The target is a DUF4878 domain-containing protein from Acidithiobacillus, possibly just one domain of it. The binding site spans helices, strands and neighbouring loops, and the binder is a 72-residue minibinder with two helices. All structures and changes in binding described here are computed; none has been measured.

Target sequence: MSKSFHWTAMMFMVLSMAGCASADHQSSPKAVATAYMRDVLHDKARSAIELTHGYAMATPKGQAELRHDADRREKRVAHKVAHDLSKDGGITKTTVDKVEKMGKNTAVTISITTGNGKVSKVVVFTSRHHGKWYCDYIL

Starting binder: SKKKRKILKKILKKIYKSIEKVYKEYKKVKELEKKDDDEDLKKIIKNLIKKLTNLFSALHDVEYLIYSNDDD

Here is the predicted structure of the unmutated complex.
Amino acid sequence: MSKSFHWTAMMFMVLSMAGCASADHQSSPKAVATAYMRDVLHDKARSAIELTHGYAMATPKGQAELRHDADRREKRVAHKVAHDLSKDGGITKTTVDKVEKMGKNTAVTISITTGNGKVSKVVVFTSRHHGKWYCDYIL
Amino acid sequence: SKKKRKILKKILKKIYKSIEKVYKEYKKVKELEKKDDDEDLKKIIKNLIKKLTNLFSALHDVEYLIYSNDDD
């Protein structure tokens, strides 16, 4: 490990940049909800499940099961979502409408606008554990 | 066991449905409270938030039993 001030500062800057890239997704309820929905909407269920508290707390075997279940669920749903989005002209805008603290959970409401002007809303429930924000459920 | 995990996954699904139901009721009461600044409505809102907190706690406990426990 670095034994000088500038080595420590350089390691901190590298970790801050890596932590900033990593923590940007989990640094706030808004950030983690946006990252989760981006992943879900782009058929990246594996990346989305990794933003959940259940995944973070799982054993390696449990994590593998969660990834498998997420992949299977996405394959089942992906055709319908792709069809519905295509019919509506694709996604043109996503907007965080509201961030609402509800005790230990924070609900993030996101609007999804399609090419035909249709707006759909989802609610992402988030919680903070050990300084990181996680997605617990979407509605 | 395989049977135990299947039952726990069914319980997890029921907890999700309960969260949805309680959240929908929360939204209804919240809309009423916006129109009529009533202390009884604020108390109901507080109680619904407590129910949601408890449901998310139960969600995490059941997830732990399913995915954080390698026991047979």

The target's helical side offers His53, Glu65 and Asp69, with Thr59 in a loop; its strands offer Met102, Phe125, Tyr137 and Leu139. Mutations are always in the binder, and each mutant is compared with the baseline, the best design so far.

Problem. What does Tyr16Ile + Tyr67Lys + Ser68Thr do?

Solution. The predicted effect is strongly negative, with no reliable binding pose. In the baseline, Tyr16 rests on target Tyr137, Tyr67 on target Gly62, Glu65 and Leu66, and Ser68 hydrogen-bonds to the target's Met57 backbone. Losing two rings may cost too much packing.

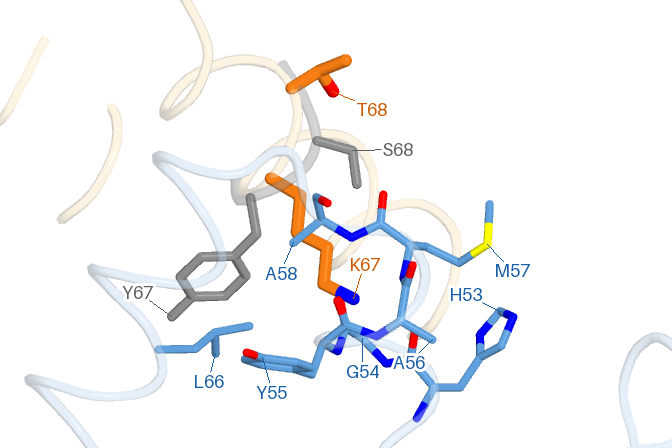
Tyr67Lys and Ser68Thr overlaid on the baseline pose near target Met57 and Leu66, with old side chains gray, new ones orange and target residues blue. The close-ups each come from a single predicted structure, whose polar contacts are dashed; the text follows the consensus of the predictions, so the two can differ.

Problem. How does Lys30Arg + Phe56Val + Glu63Asp fare?

Solution. Its predicted effect is heavily negative, and its placement is uncertain. Lys30 and Glu63 only graze the target, whereas Phe56, in the second helix, lies against target Asn105, Phe125 and Asp136. Shrinking that ring is the likeliest cause.

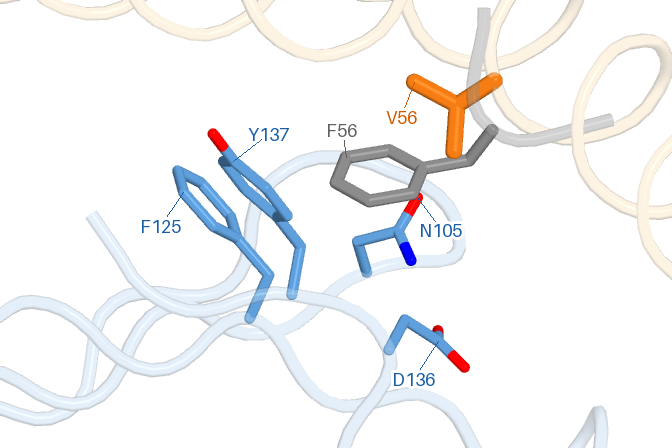
Phe56Val overlaid on the baseline pose by target Asn105, Phe125 and Asp136.

Problem. What follows from His60Tyr, in the second helix?

Solution. The predicted effect is sharply negative: this mutation alone leaves no dependable pose. His60 sits against target His53 and Asp136, a polar spot where the larger tyrosine may not fit.

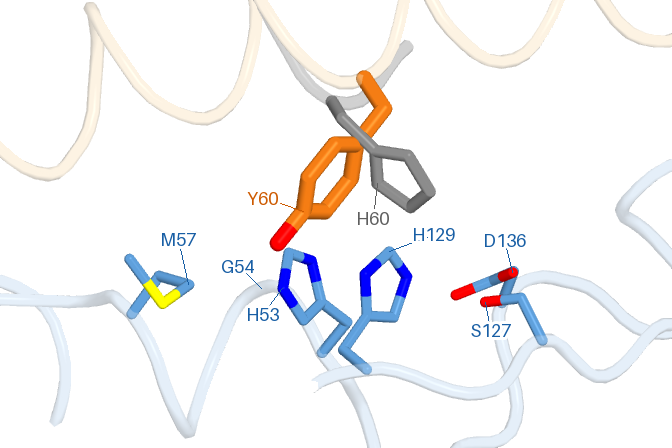
His60Tyr overlaid on the baseline pose by target His53 and Asp136.

Problem. What about Tyr16Ile + Tyr67Leu + Asn69Met?

Solution. A large negative effect is predicted, without a convincing pose. Asn69 has no lasting contact to lose, so suspicion falls on the tyrosines. Hydrophobic character alone may not replace their broad rings.

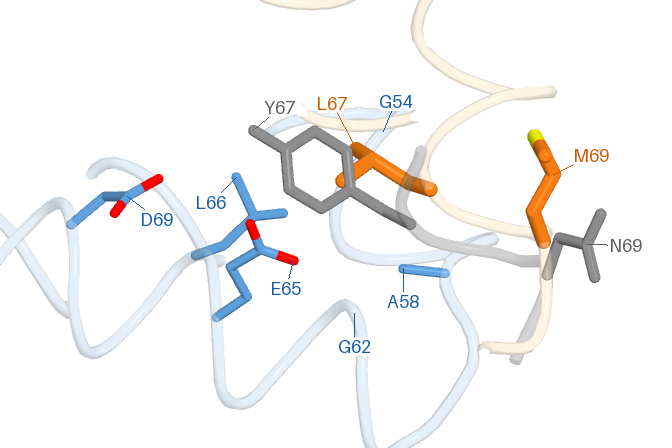
Tyr67Leu and Asn69Met near target Gly62, Glu65 and Leu66.

Problem. Where does Ile19Gln + Glu20Leu + Tyr67Glu lead?

Solution. The predicted effect is strongly negative, and the binder shifts. Glu67 abandons the tyrosine's site, hydrogen-bonding to target His53 and touching Gly54. Leu20 moves from target Leu139 to Phe125, which Gln19 only brushes. Binder Ile49 and Leu52 lose target Met102, and the contacts gained apparently cannot compensate.

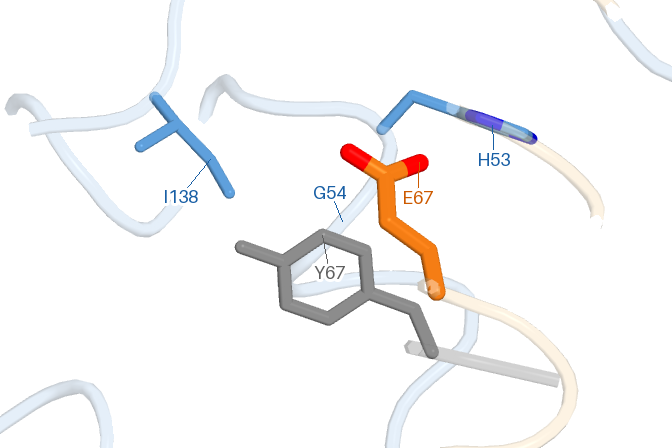
Tyr67Glu near target His53 and Gly54, with the old binder overlaid on the new pose.

Problem. What happens with Tyr16Val + Ile19Leu + Tyr26Asp, all in the first helix?

Solution. The predicted effect is very negative, and no clear pose emerges. Tyr26 hydrogen-bonds to target Glu100 and covers Met102; aspartate would bring less surface and a repelling charge. The ring at 16 also goes, so blame cannot be assigned.

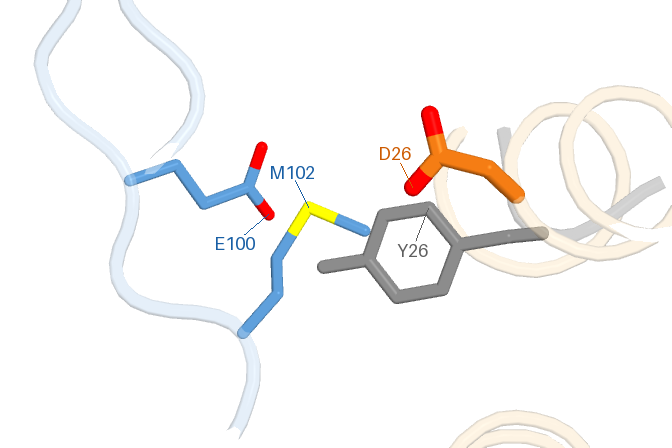
Tyr26Asp overlaid on the baseline pose by target Glu100 and Met102.

Problem. What follows from Thr53Asp, in the second helix?

Solution. The predicted effect is positive, and this mutant becomes the baseline. Threonine only skims the target's Met102 to Asn105 stretch. Aspartate packs against target Gly103 and Lys104 and hydrogen-bonds to the Lys104 backbone. Securing this loop seems to outweigh the contacts lost by binder Leu52 and Asp70.

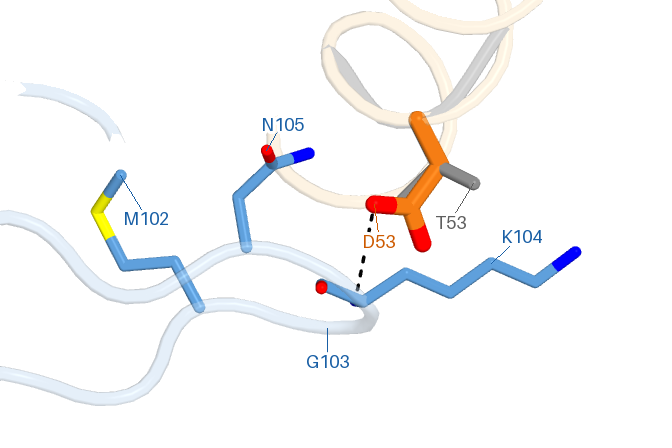
Thr53Asp by target Gly103 and Lys104, with the old binder overlaid on the new pose.

Problem. How does Tyr23Phe + Glu63Asp + Tyr67Phe compare?

Solution. The predicted effect is negative and large, with no trustworthy pose. Tyr23 lies on target Met102, Val123, Phe125 and Leu139. Both rings survive, losing only their hydroxyls, and Glu63 is peripheral, so the contacts do not explain this result.

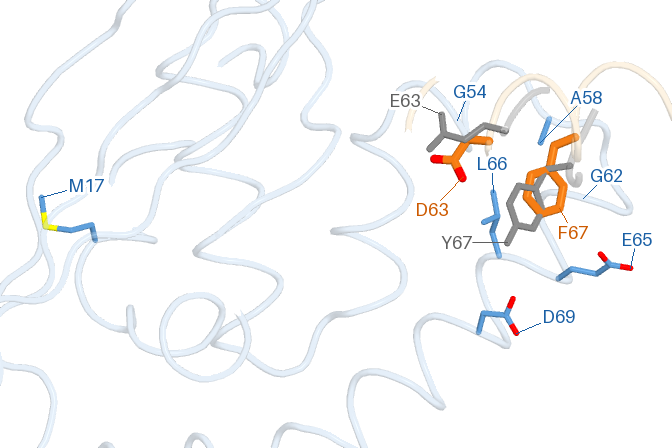
Tyr67Phe and Glu63Asp near target Gly54, Glu65 and Leu66.

Problem. What does Lys13Gly + Phe56Leu + Glu63Leu do?

Solution. A steep negative effect is predicted, and the pose is unresolved. Leucine may fill the space beside target Phe125 and Tyr137 less well than Phe56. Lys13 has no steady contact, but glycine there could destabilize the first helix.

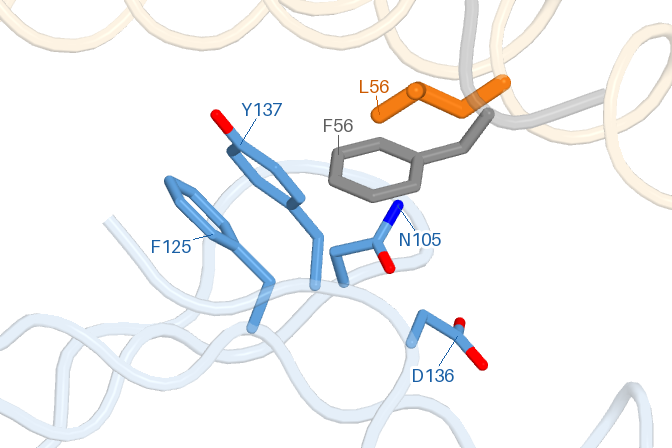
Phe56Leu overlaid on the baseline pose by target Phe125 and Tyr137.

Problem. What about Glu20Lys + Leu59Lys + Glu63Pro?

Solution. The predicted effect is strongly negative, with no settled pose. Glu20 rests on target Leu139, while Leu59 grazes target Asp136. Proline may disrupt the second helix, though either new positive charge could contribute.

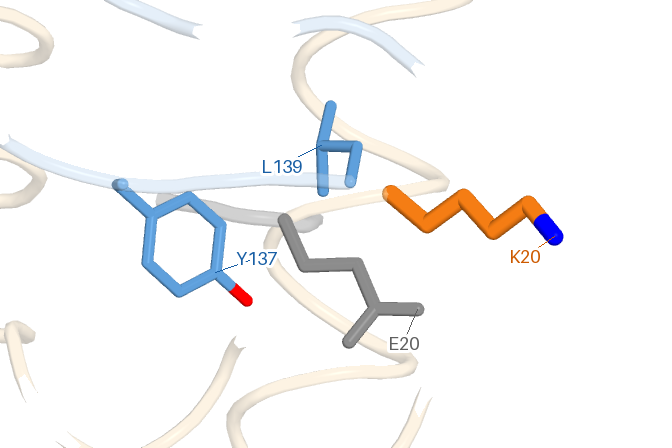
Glu20Lys beside target Tyr137 and Leu139.

Problem. Where does Tyr26Trp + Tyr67Trp + Ser68Gly lead?

Solution. Here the predicted effect is positive, and all three mutations enter the baseline. Trp26 still covers target Glu100 and Met102, without the tyrosine's hydrogen bond. Trp67 keeps the backbone-to-backbone bond with target Thr59 and extends its packing to Ala58. Gly68 gives up serine's bond to target Met57. Broader rings plausibly outweigh the lost bonds, but no mutation is tested alone.

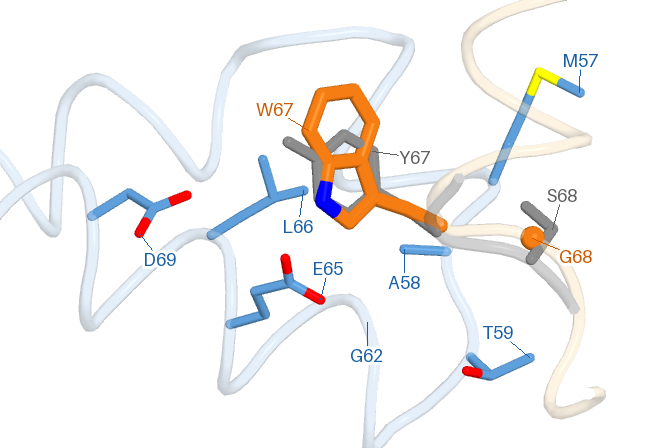
Tyr67Trp and Ser68Gly near target Met57, Ala58, Thr59 and Leu66.

Problem. How does Lys9Arg + Ile49Leu + Asp72Asn fare?

Solution. Its predicted effect is heavily negative, leaving no credible pose. Lys9 forms a salt bridge with target Glu65, and arginine preserves its charge. The other positions make little or no contact, so the cause is unclear.

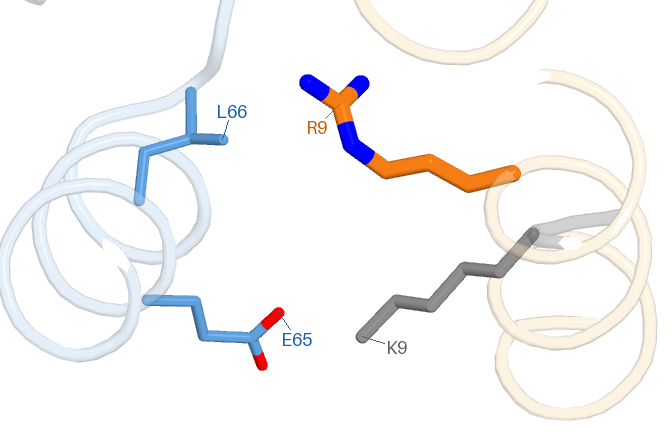
Lys9Arg beside target Glu65 and Leu66.

Problem. What follows from Tyr16Arg, in the first helix?

Solution. The predicted effect is sharply negative. Arginine still touches target Tyr137, but binder His60 loses a hydrogen bond to target Asp136, Glu63 leaves target Gly54, and Trp67 leaves target Glu65. The long, charged side chain may unsettle the other helix's seating.

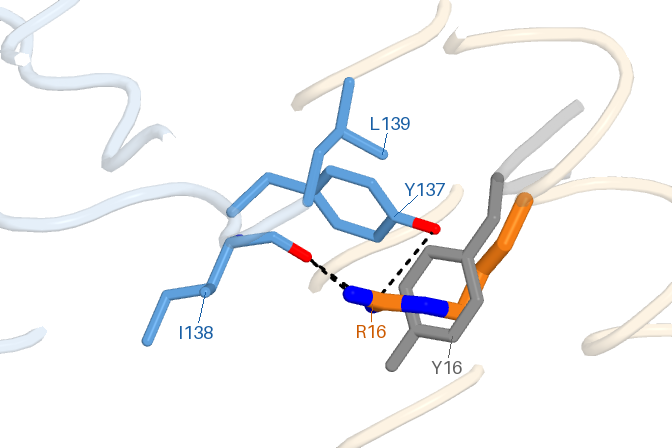
Tyr16Arg by target Tyr137, with the old binder overlaid on the new pose.

Problem. What happens with Glu20Arg, one turn along?

Solution. A large negative effect is predicted. Arginine keeps target Leu139 and adds a hydrogen bond to the Ile138 backbone. However, binder Ile19 leaves target Phe125, and His60 and Glu63 lose the same contacts as before. The local gain seems to cost fit elsewhere.

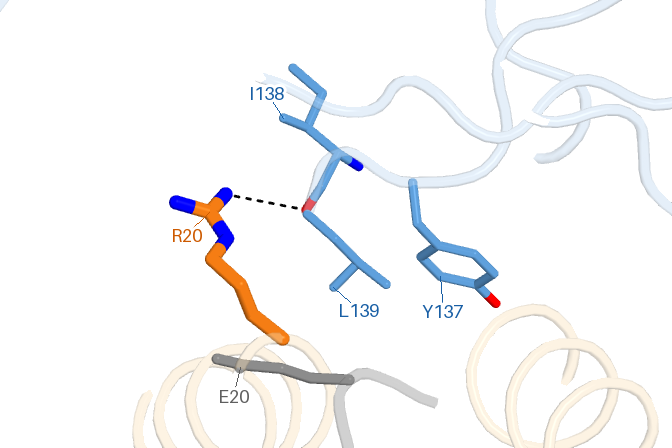
Glu20Arg beside target Ile138 and Leu139.

Problem. What does Tyr23Val + Trp67Phe + Gly68Leu do?

Solution. The predicted effect is very negative, and the binder cannot be placed with confidence. Valine probably cannot span Tyr23's hydrophobic patch, phenylalanine offers less surface than Trp67, and leucine may crowd the target near Ala58.

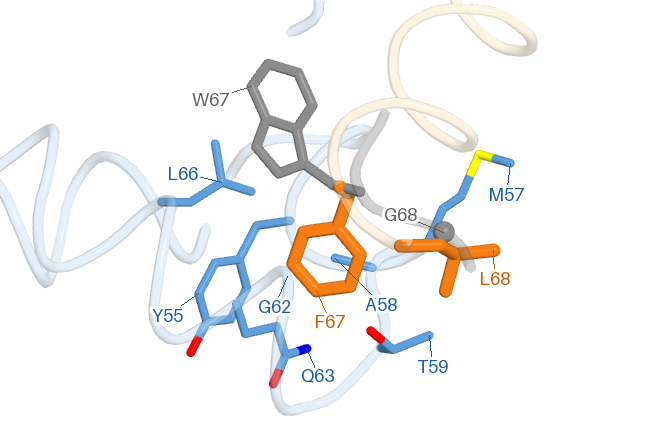
Trp67Phe and Gly68Leu overlaid on the baseline pose near target Ala58, Thr59 and Leu66.

Problem. How does Tyr16Gln + Glu20Ala + Glu33Asn compare?

Solution. The predicted effect is positive, making this the new baseline. Gln16 keeps target Tyr137, Ala20 keeps target Leu139, and position 33 still has no steady partner. A ring at 16 is therefore dispensable here. Smaller, neutral side chains may sit more comfortably, and alanine favors helices, but the contacts show no clear gain.

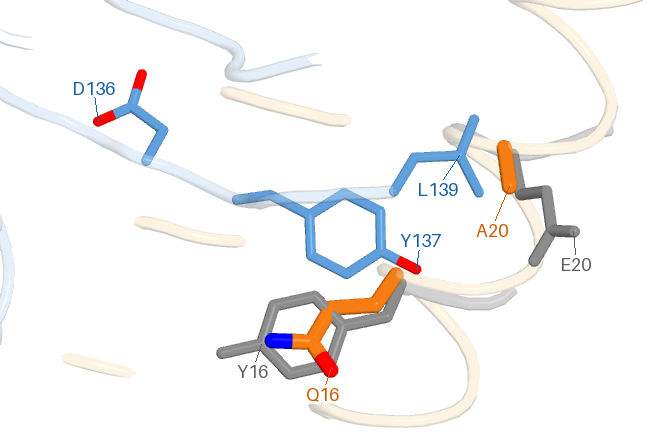
Tyr16Gln and Glu20Ala beside target Tyr137 and Leu139.

Problem. What about Gln16His + Lys24Tyr + Asp53Glu?

Solution. The predicted effect is strongly negative, with no reliable pose. Glutamate's extra length may spoil Asp53's bond to the target's Lys104 backbone. New rings at 16 and 24, near target Tyr137 and Leu139, could also be responsible.

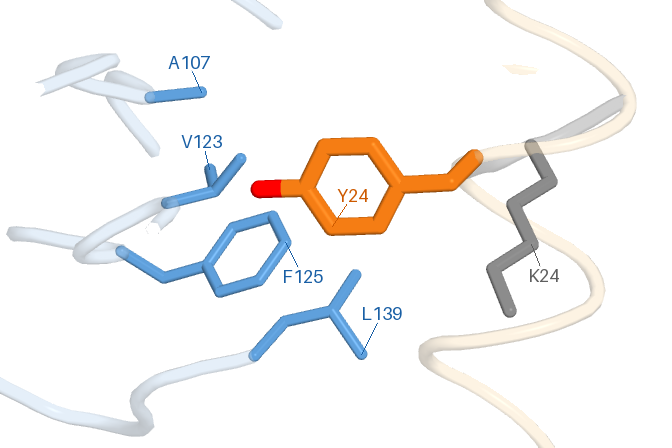
Lys24Tyr overlaid on the baseline pose near target Val123, Phe125 and Leu139.

The best design carries Tyr16Gln + Glu20Ala + Tyr26Trp + Glu33Asn + Thr53Asp + Tyr67Trp + Ser68Gly. Its interface is modelled with confidence, and the predicted effect relative to the start is strongly positive.

Final binder: SKKKRKILKKILKKIQKSIAKVYKEWKKVKELNKKDDDEDLKKIIKNLIKKLDNLFSALHDVEYLIWGNDDD

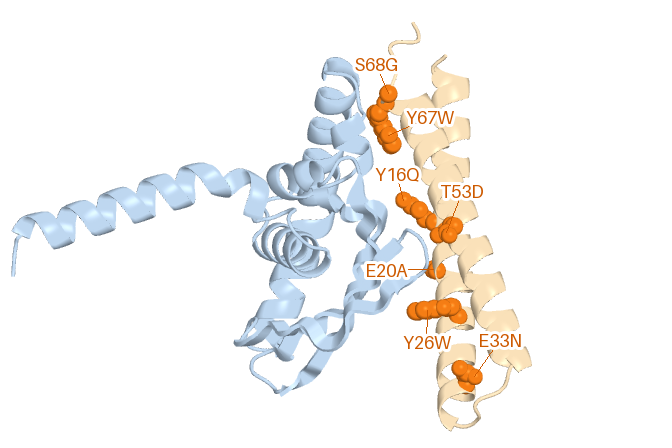
The final complex, with the target pale blue, the binder pale orange and side chains that differ from the start as orange spheres.

What does this target want? The predictions favor broad aromatic side chains on the binder: Tyr23 and Phe56 around target Phe125, Trp26 on target Met102 and Glu100, and Trp67 against target Gly62, Glu65 and Leu66. Among polar contacts, they favor Asp53 at the target's Lys104 backbone and His60 between target His53 and Asp136. Binder Arg5, Lys9 and Lys30 supply salt bridges to target Glu65, Asp69 and Glu100. Modest, neutral residues appear to suit 16 and 20.

The clearest things to avoid, each predicted to hurt on its own, are arginine at 16 or 20 and tyrosine at 60. Shrinking the rings at 23, 26, 56 or 67, or placing glycine or proline within a helix, is also disfavored, although that evidence comes only from combined mutations.